A single arginine stands at one edge of this binding site, beside a helical surface where acidic side chains mingle with leucines. The target is a DUF47 family protein from Alphaproteobacteria, and the binder is an 86-residue helical minibinder. All the structures and binding effects that follow come from computation, with none measured in an experiment.

Target sequence: MIYYGPPLAVETSENAGQLTRRIRNLIGTVALDCDCRQRVNDALQRFMTQEQQRHDRQCLLDARQHRASIAALVDLLGELEDVSWQEGDRSVFAELAHIFDDIARMAALGSAAMQMISHDGAVP

Starting binder sequence: NKSFKEKLEKEFAKVEKVVDNISDPKLKKKAKRFLKRAKAVKGDSLLAARVAKSIKAQLGDDDDVIQKFKGAILRLFDKIEKAENQ

Modelled complex:
């Protein structure tokens, strides 16, 4: 699988919240005093905050790359602006359709990245 | 990694020179458009695969220079895919 966008550590199998809950559950099986338990919980919360910030930064960087790709593809569409509906080489219309499809995918990826950042503010 | 980015730019420059040697002006223009698409989508494996498929289907097989271009760009995408899996 070609990796080109999202953060690696959190998104492979579970997010930081899910991992934190698993760690808390495992620690709950160990007899720790209240002070030790509080220190572990504080460390997990700092980890959560740091991973959310890292994830948000990566999402923004990915969306910026998608915007650059869209701009390049739009410029490419401009090279084909003079195509007539009477064009004898009909494959140019398939080419145009594929470029529009490429743009749509890049836009969808950018939108998804922004939605992820928008929702991260609700994480405890 | 600066070294990988420089290698990638050199590989695209090699492909550009192959395209410049295409004698048929219509095929040359078409190959230049596919090269620009390839540069724009190089970071997305699904779009790279679609560009590769379009190149195979739409440029034909009737010119040794076109075959060289097809090989070069497909090899370049394979290198990018392998580097991103590291």
């Amino acid at each position: 699988m070609i990796y080109y966008g999202p953060p690696l550590a959190v998104e492979t199998s579970e997010n930081a919240g899910q991992l934190t809950r698993r760690i808390r559950n495992l620690i709950g099986t160990v007899a720790l005093d209240c002070d030790c338990r509080q220190r572990v919980n504080d460390a997990l919360q700092r980890f959560m905050t740091q991973e959310q910030q890292r994830h948000d930064r990566q999402c923004l960087l990915d969306a910026r790359q998608h915007r650059a790709s869209i701009a390049a593809l739009v410029d490419l569409l401009g090279e084909l602006e003079d195509v007539s509906w009477q064009e004898g080489d009909r494959s140019v219309f398939a080419e145009l359709a594929h470029i529009f499809d490429d743009i749509a995918r890049m836009a969808a990826l950018g939108s998804a990245a922004m939605q992820m950042i928008s929702h991260d503010g609700a994480v405890p | 990694n600066k070294s990988f980015k420089e290698k990638l730019e050199k590989e695209f420059a090699k492909v550009e020179k192959v395209v410049d040697n295409i004698s048929d002006p219509k095929l040359k223009k078409k190959a230049k458009r596919f090269l620009k698409r390839a540069k724009a989508v190089k970071g997305d494996s699904l779009l790279a695969a679609r560009v590769a498929k379009s190149i195979k289907a739409q440029l034909g097989d009737d010119d040794d220079v076109i075959q060289k271009f097809k090989g070069a760009i497909l090899r370049l995408f394979d290198k990018i895919e392998k580097a991103e899996n590291q």

Substitutions are always in the binder. Each mutant is built on and compared with the baseline, the best design so far, which is initially the starting binder.

As for A40L+R50H+E81V, the binder is predicted to end up binding worse. Binder A40 rests against target L73 and makes a backbone hydrogen bond to target S69. Leucine touches both, plus target A72, but loses that bond. Binder R50 trades its salt bridge with target D102 for a histidine hydrogen bond, while position 81 has no steady contact. The pose shifts, perhaps to accommodate the leucine, and we keep the baseline.

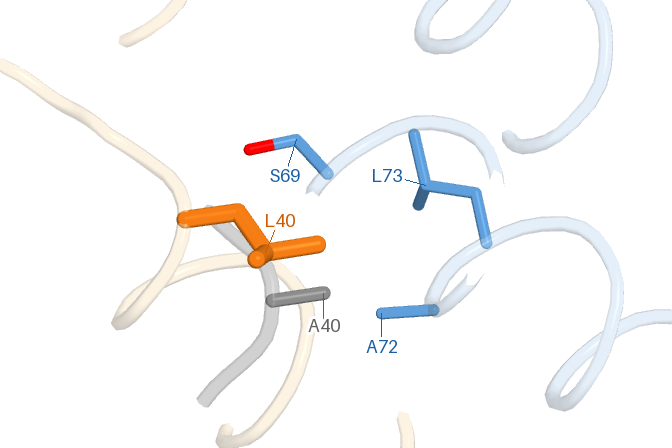
A40L beside target S69, A72 and L73, with the old side chain gray, the new one orange and target residues blue. Each close-up shows one of several predicted models, with close polar atoms joined by dashes; the text counts only contacts that most of the models share.

The K30A+A40Q+D44N mutant loses a great deal of predicted affinity. In the baseline, binder K30 pairs with target D89 and hydrogen bonds to target S91, while binder D44 pairs with target R105. The mutant removes both charges and enlarges A40. It cannot be placed reliably on the target, so we cannot divide the blame, and it is dropped.

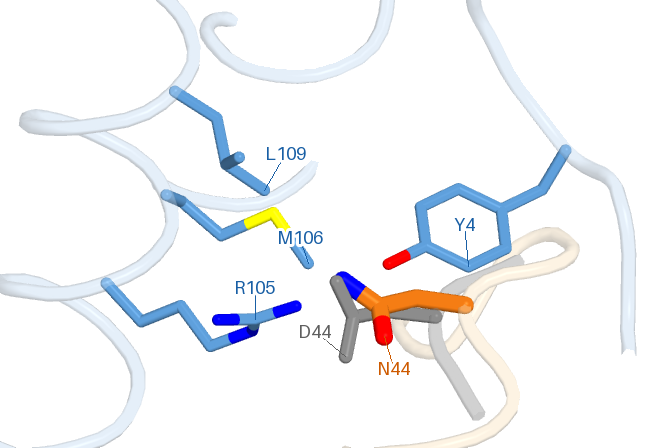
D44N, laid onto the baseline pose, with target Y4, R105, M106 and L109.

L8I+K42S+L46E yields a binder that is expected to grip the target more firmly than the baseline does. Binder L46 simply lies against target R105, whereas glutamate keeps that contact and adds a salt bridge. Positions 8 and 42 make no steady contact before or after, so the charge pair is the likeliest cause, though it is not tested alone. All three substitutions enter the baseline.

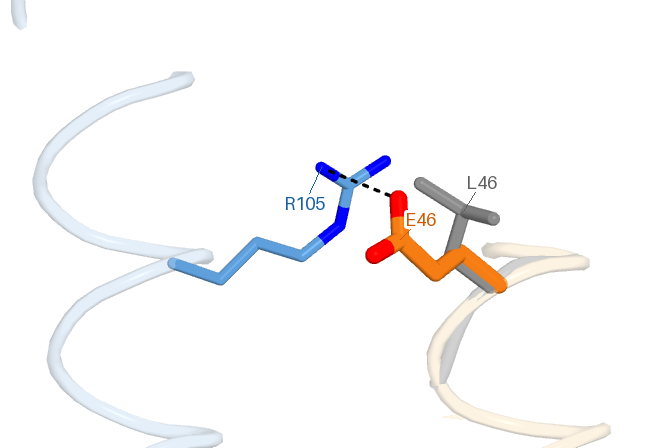
L46E beside target R105.

For K36I+D44V+L47A, the computed verdict is a loss. Binder position 36 still touches target L76 but gives up its salt bridge to target E79. Valine at 44 exchanges the salt bridge to target R105 for contact with target M106 and L109. Shortening L47 removes most of its packing against target D102, R105 and M106. The new hydrophobic contacts apparently fail to cover these losses, and the baseline stays.

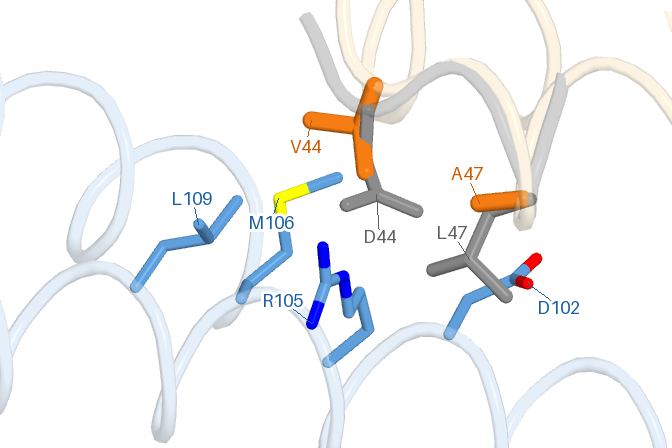
D44V+L47A with target D102, R105, M106 and L109, the old binder laid onto the new pose.

Checked computationally, R33A+K36R+R37Y looks like a severe downgrade. Binder R33 lies across target L76 and L80 and pairs with target E95, and binder R37 pairs with target D102. Arginine suits such a mixed surface, offering a hydrocarbon stem and a charged tip. K36R conserves its charge, so losing those two arginines probably explains why no dependable pose emerges. We discard the mutant.

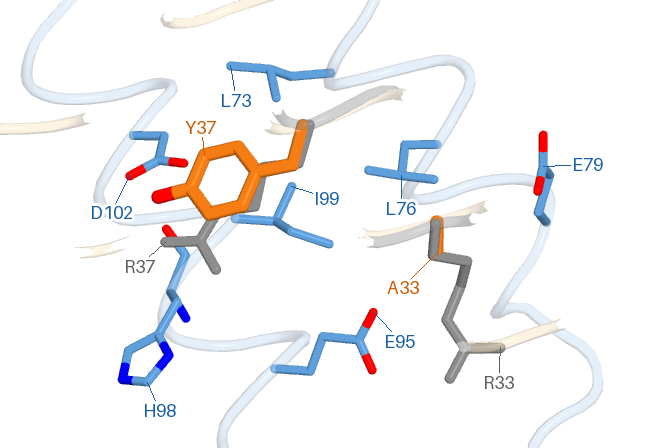
R33A+R37Y, laid onto the baseline pose, near target L76, E95, H98 and D102.

On the matter of G71A, predicted binding is essentially unaffected. This position in the binder's fourth helix has no lasting contact with the target as either glycine or alanine. The baseline keeps its glycine.

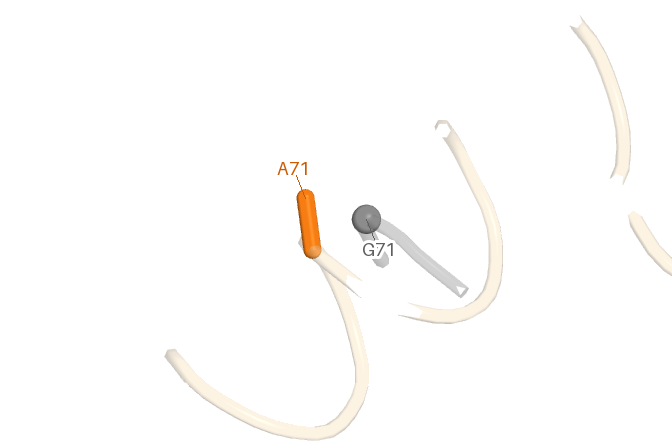
G71A, with no target residue close enough to draw.

As for R33N+A40I+V51H, the modelled binder ends up binding far worse. Asparagine lacks the reach and charge that R33 uses at target E95. Isoleucine puts a branched side chain where A40 approaches target S69 and L73, and histidine replaces a valine that only grazes target D102. No convincing complex forms to show which matters most, and nothing is carried forward.

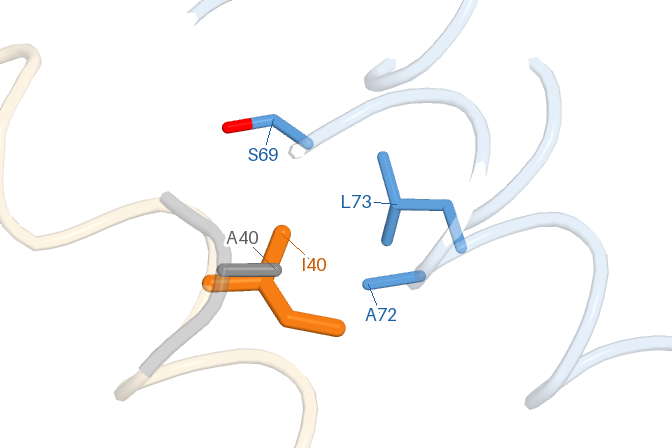
A40I beside target S69, A72 and L73.

The F34H mutant gains predicted affinity. Phenylalanine at this position in the second helix has no steady target contact, but histidine settles against target E95, plausibly because a smaller, polar ring is a better neighbour for a carboxylate. The surrounding salt bridges also rearrange: binder K30 gains one to target E95, and binder R33 takes over target E79 from binder K36 while leaving target L80. Here a single substitution earns the credit, and H34 joins the baseline.

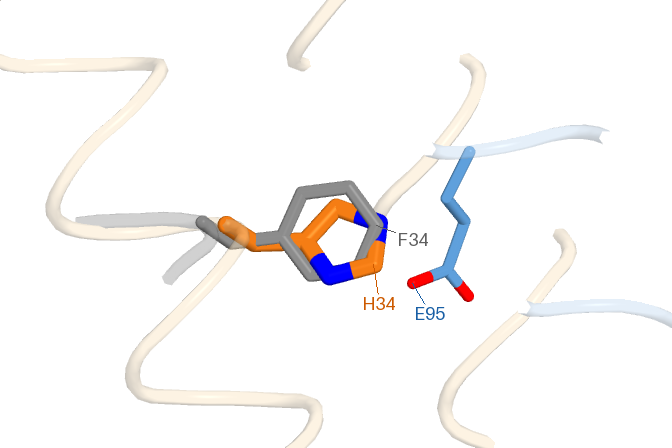
F34H beside target E95.

R37I yields a binder predicted to hold the target far less firmly than the baseline does. Binder R37 leans on target I99 and forms a salt bridge with target D102. Isoleucine is hydrophobic but short and uncharged, and the mutant finds no reliable pose. We infer that hydrophobicity alone is insufficient here, and we keep the arginine.

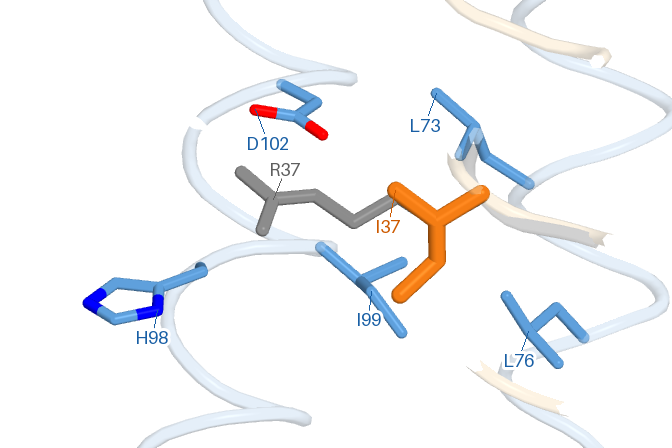
R37I, laid onto the baseline pose, among target L73, L76, H98, I99 and D102.

For H34D+K36T+E46W, the predicted verdict is a heavy loss. Aspartate puts a negative charge where binder H34 meets target E95, threonine shortens the side chain lying on target L76, and tryptophan replaces the acid beside target R105. Repulsion, lost packing and crowding are all possible, but there is no trustworthy pose in which to check them. The baseline stands.

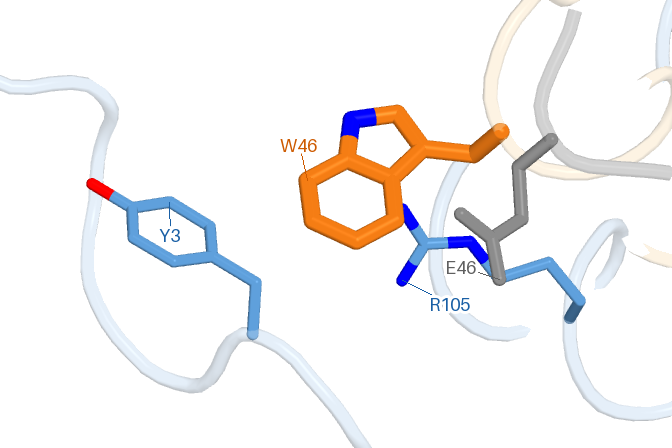
E46W with target Y3 and R105.

In the calculations, R33K+K36L+A40L+E46R looks like a major downgrade. It alters both binder side chains that lie on target L76, at 33 and 36, enlarges A40 again, and places a positive charge beside target R105. With the binder's placement left uncertain, any of these could contribute, and we set the mutant aside.

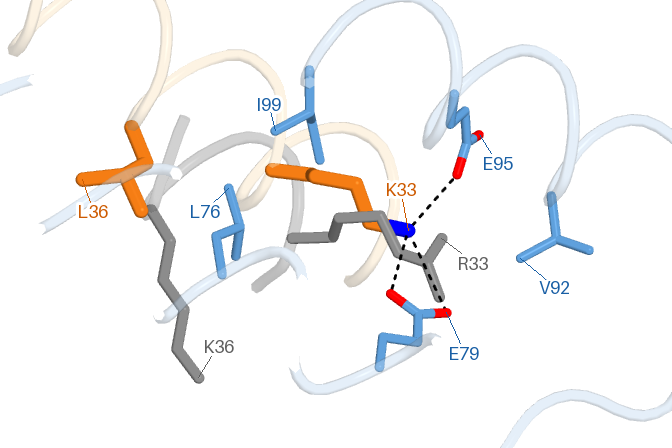
R33K+K36L near target L76, E79, V92, E95 and I99.

With Q58S, computed binding is about unchanged. Binder Q58, in the third helix, only brushes target S91 and E95, and serine still brushes the latter. Binder D44 picks up contact with target M106, without evident benefit. The baseline retains Q58.

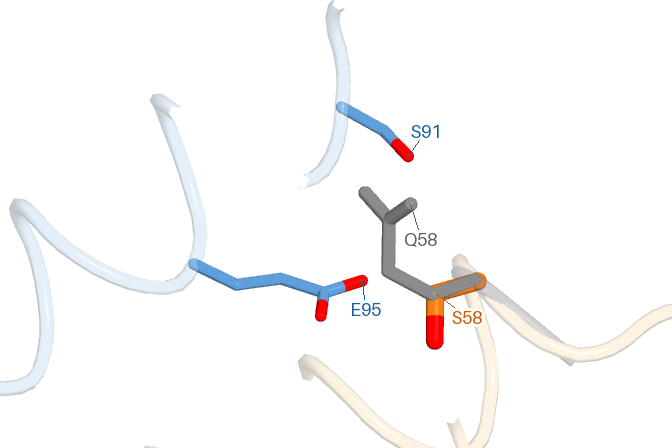
Q58S with target S91 and E95.

As for R33F, the binder is expected to end up binding much worse. The ring packs against target L76, E79, L96 and I99, but the arginine's salt bridges to target E79 and E95 disappear. The pose moves, and binder V41 loses contact with target D102. Added hydrophobic packing seems a poor exchange for pairing with those acids, so R33 stays.

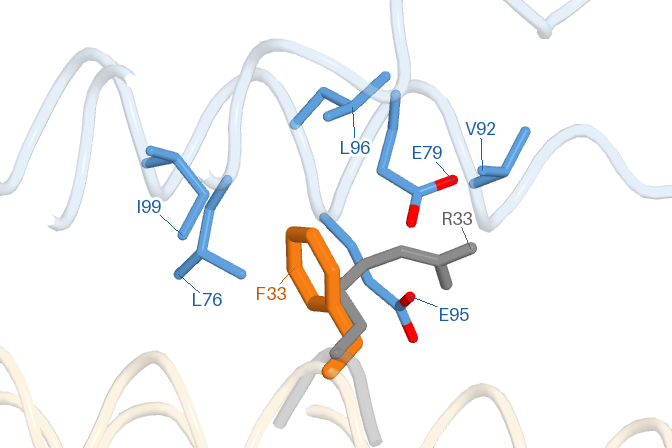
R33F among target L76, E79, E95, L96 and I99.

The K29Y+R33Y+E46W+R50N mutant loses much of its modelled affinity. Binder K29 only skims target E79, and binder R50 only skims target D101, D102 and R105. The firmer contacts belong to binder R33 and E46, both now replaced by aromatic residues. No credible pose remains, and R33F suggests that position 33 could account for much of the damage. The baseline is unchanged.

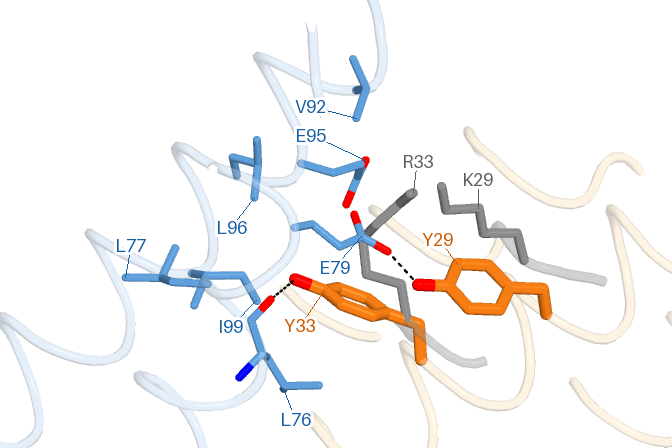
K29Y+R33Y near target L76, L77, E79, E95 and I99.

R33K yields a binder whose predicted grip is far weaker than the baseline's. Although the positive charge survives, the mutant has no well-defined position on the target. Arginine reaches farther than lysine and can donate hydrogen bonds in several directions, which may be what lets it span target E79 and E95 while lying on target L76. Even a conservative substitution can be costly, and we retain R33.

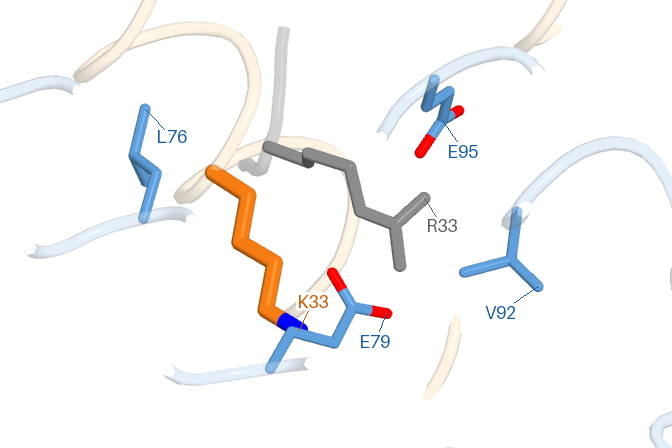
R33K with target L76, E79, V92 and E95.

For E9D+G43P+A48R+Q67V, the computed verdict is a gain. Binder G43, in the loop between the second and third helices, has no steady contact, whereas proline packs against target Y4 and Q65. Proline sits well against aromatic rings and may also stiffen the loop. Elsewhere, binder H34 gains a hydrogen bond to target E95, binder K30 packs against that same glutamate, and binder D44 meets target M106. The other three substitutions make no steady contact, making P43 the likely but unproven source. All four enter the baseline.

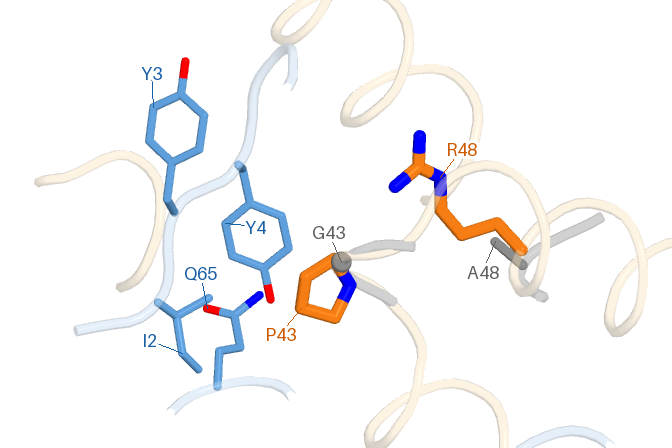
G43P+A48R with target I2, Y3, Y4 and Q65.

Checked by computation, K29R looks like a wash. Lysine here scarcely reaches target E79, while arginine forms a salt bridge with target D82. A charge pair at the rim of an interface competes with water, which may be why this one adds so little. We keep K29.

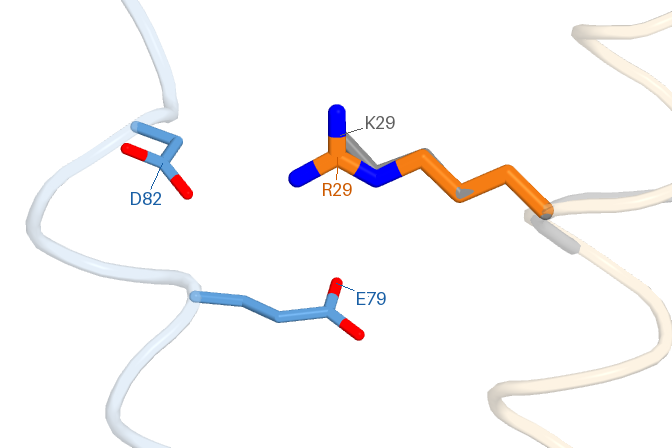
K29R with target E79 and D82.

On the matter of K10E+V15A+V18I+Q58A, predicted binding hardly moves. The three substitutions in the first helix have no steady target contact. Binder Q58 packs against target E95 in this baseline, and alanine only grazes it. That glutamate also loses its packing with binder R33 and its hydrogen bond with binder H34. The contacts do not explain why these losses are tolerated, and the baseline stays.

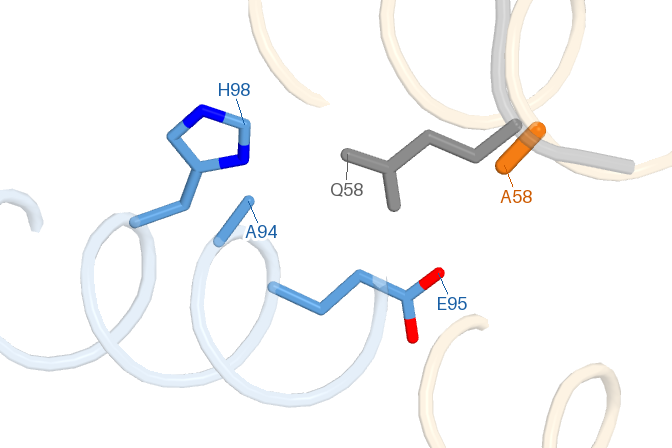
Q58A with target A94, E95 and H98.

As for S54D+Q58A+D64P+V65I, the binder is predicted to bind about as well as before. Binder S54 makes only glancing contact with target H98, while aspartate packs against it and forms a hydrogen bond. Meanwhile, packing on target E95 fades at binder positions 58 and 33, and positions 64 and 65 make no steady contact. Gains and losses may cancel, or both may be small. The mutant is not adopted.

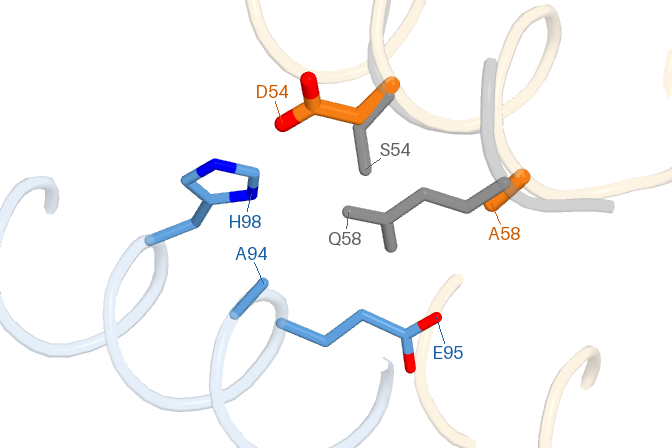
S54D+Q58A with target A94, E95 and H98.

The best design overall therefore carries L8I+E9D+F34H+K42S+G43P+L46E+A48R+Q67V. It is predicted to bind far better than the starting binder, and its interface is modelled with confidence.

Final binder sequence: NKSFKEKIDKEFAKVEKVVDNISDPKLKKKAKRHLKRAKAVSPDSELRARVAKSIKAQLGDDDDVIVKFKGAILRLFDKIEKAENQ

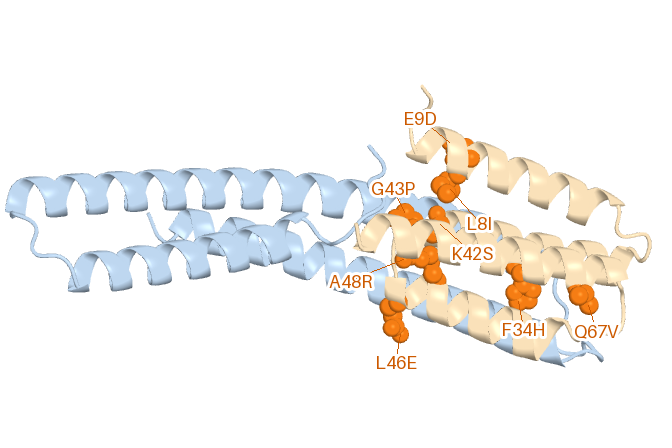
The whole final complex, with the target pale blue, the binder pale orange and side chains that differ from the start as orange spheres.

The predictions favor a binder whose second helix presents two arginines: R33, spanning target E79 and E95 over target L76, and R37, pairing with target D102 beside target I99. Around them, they favor histidine over phenylalanine at binder position 34, where it joins K30 at target E95. A small residue appears best at binder position 40, against target S69 and L73, although larger ones are tested only alongside other substitutions.

Farther along the binder, the favored arrangement is proline at 43 against target Y4 and Q65, with acids at 44 and 46 and leucine at 47 around target R105. This evidence also comes from combined substitutions, and in the final model it is D44 that holds the salt bridge while E46 only packs. The predictions argue most strongly against replacing either arginine, even with lysine at 33, and more tentatively against crowding position 40 or trading the central charge pairs for hydrophobic contact.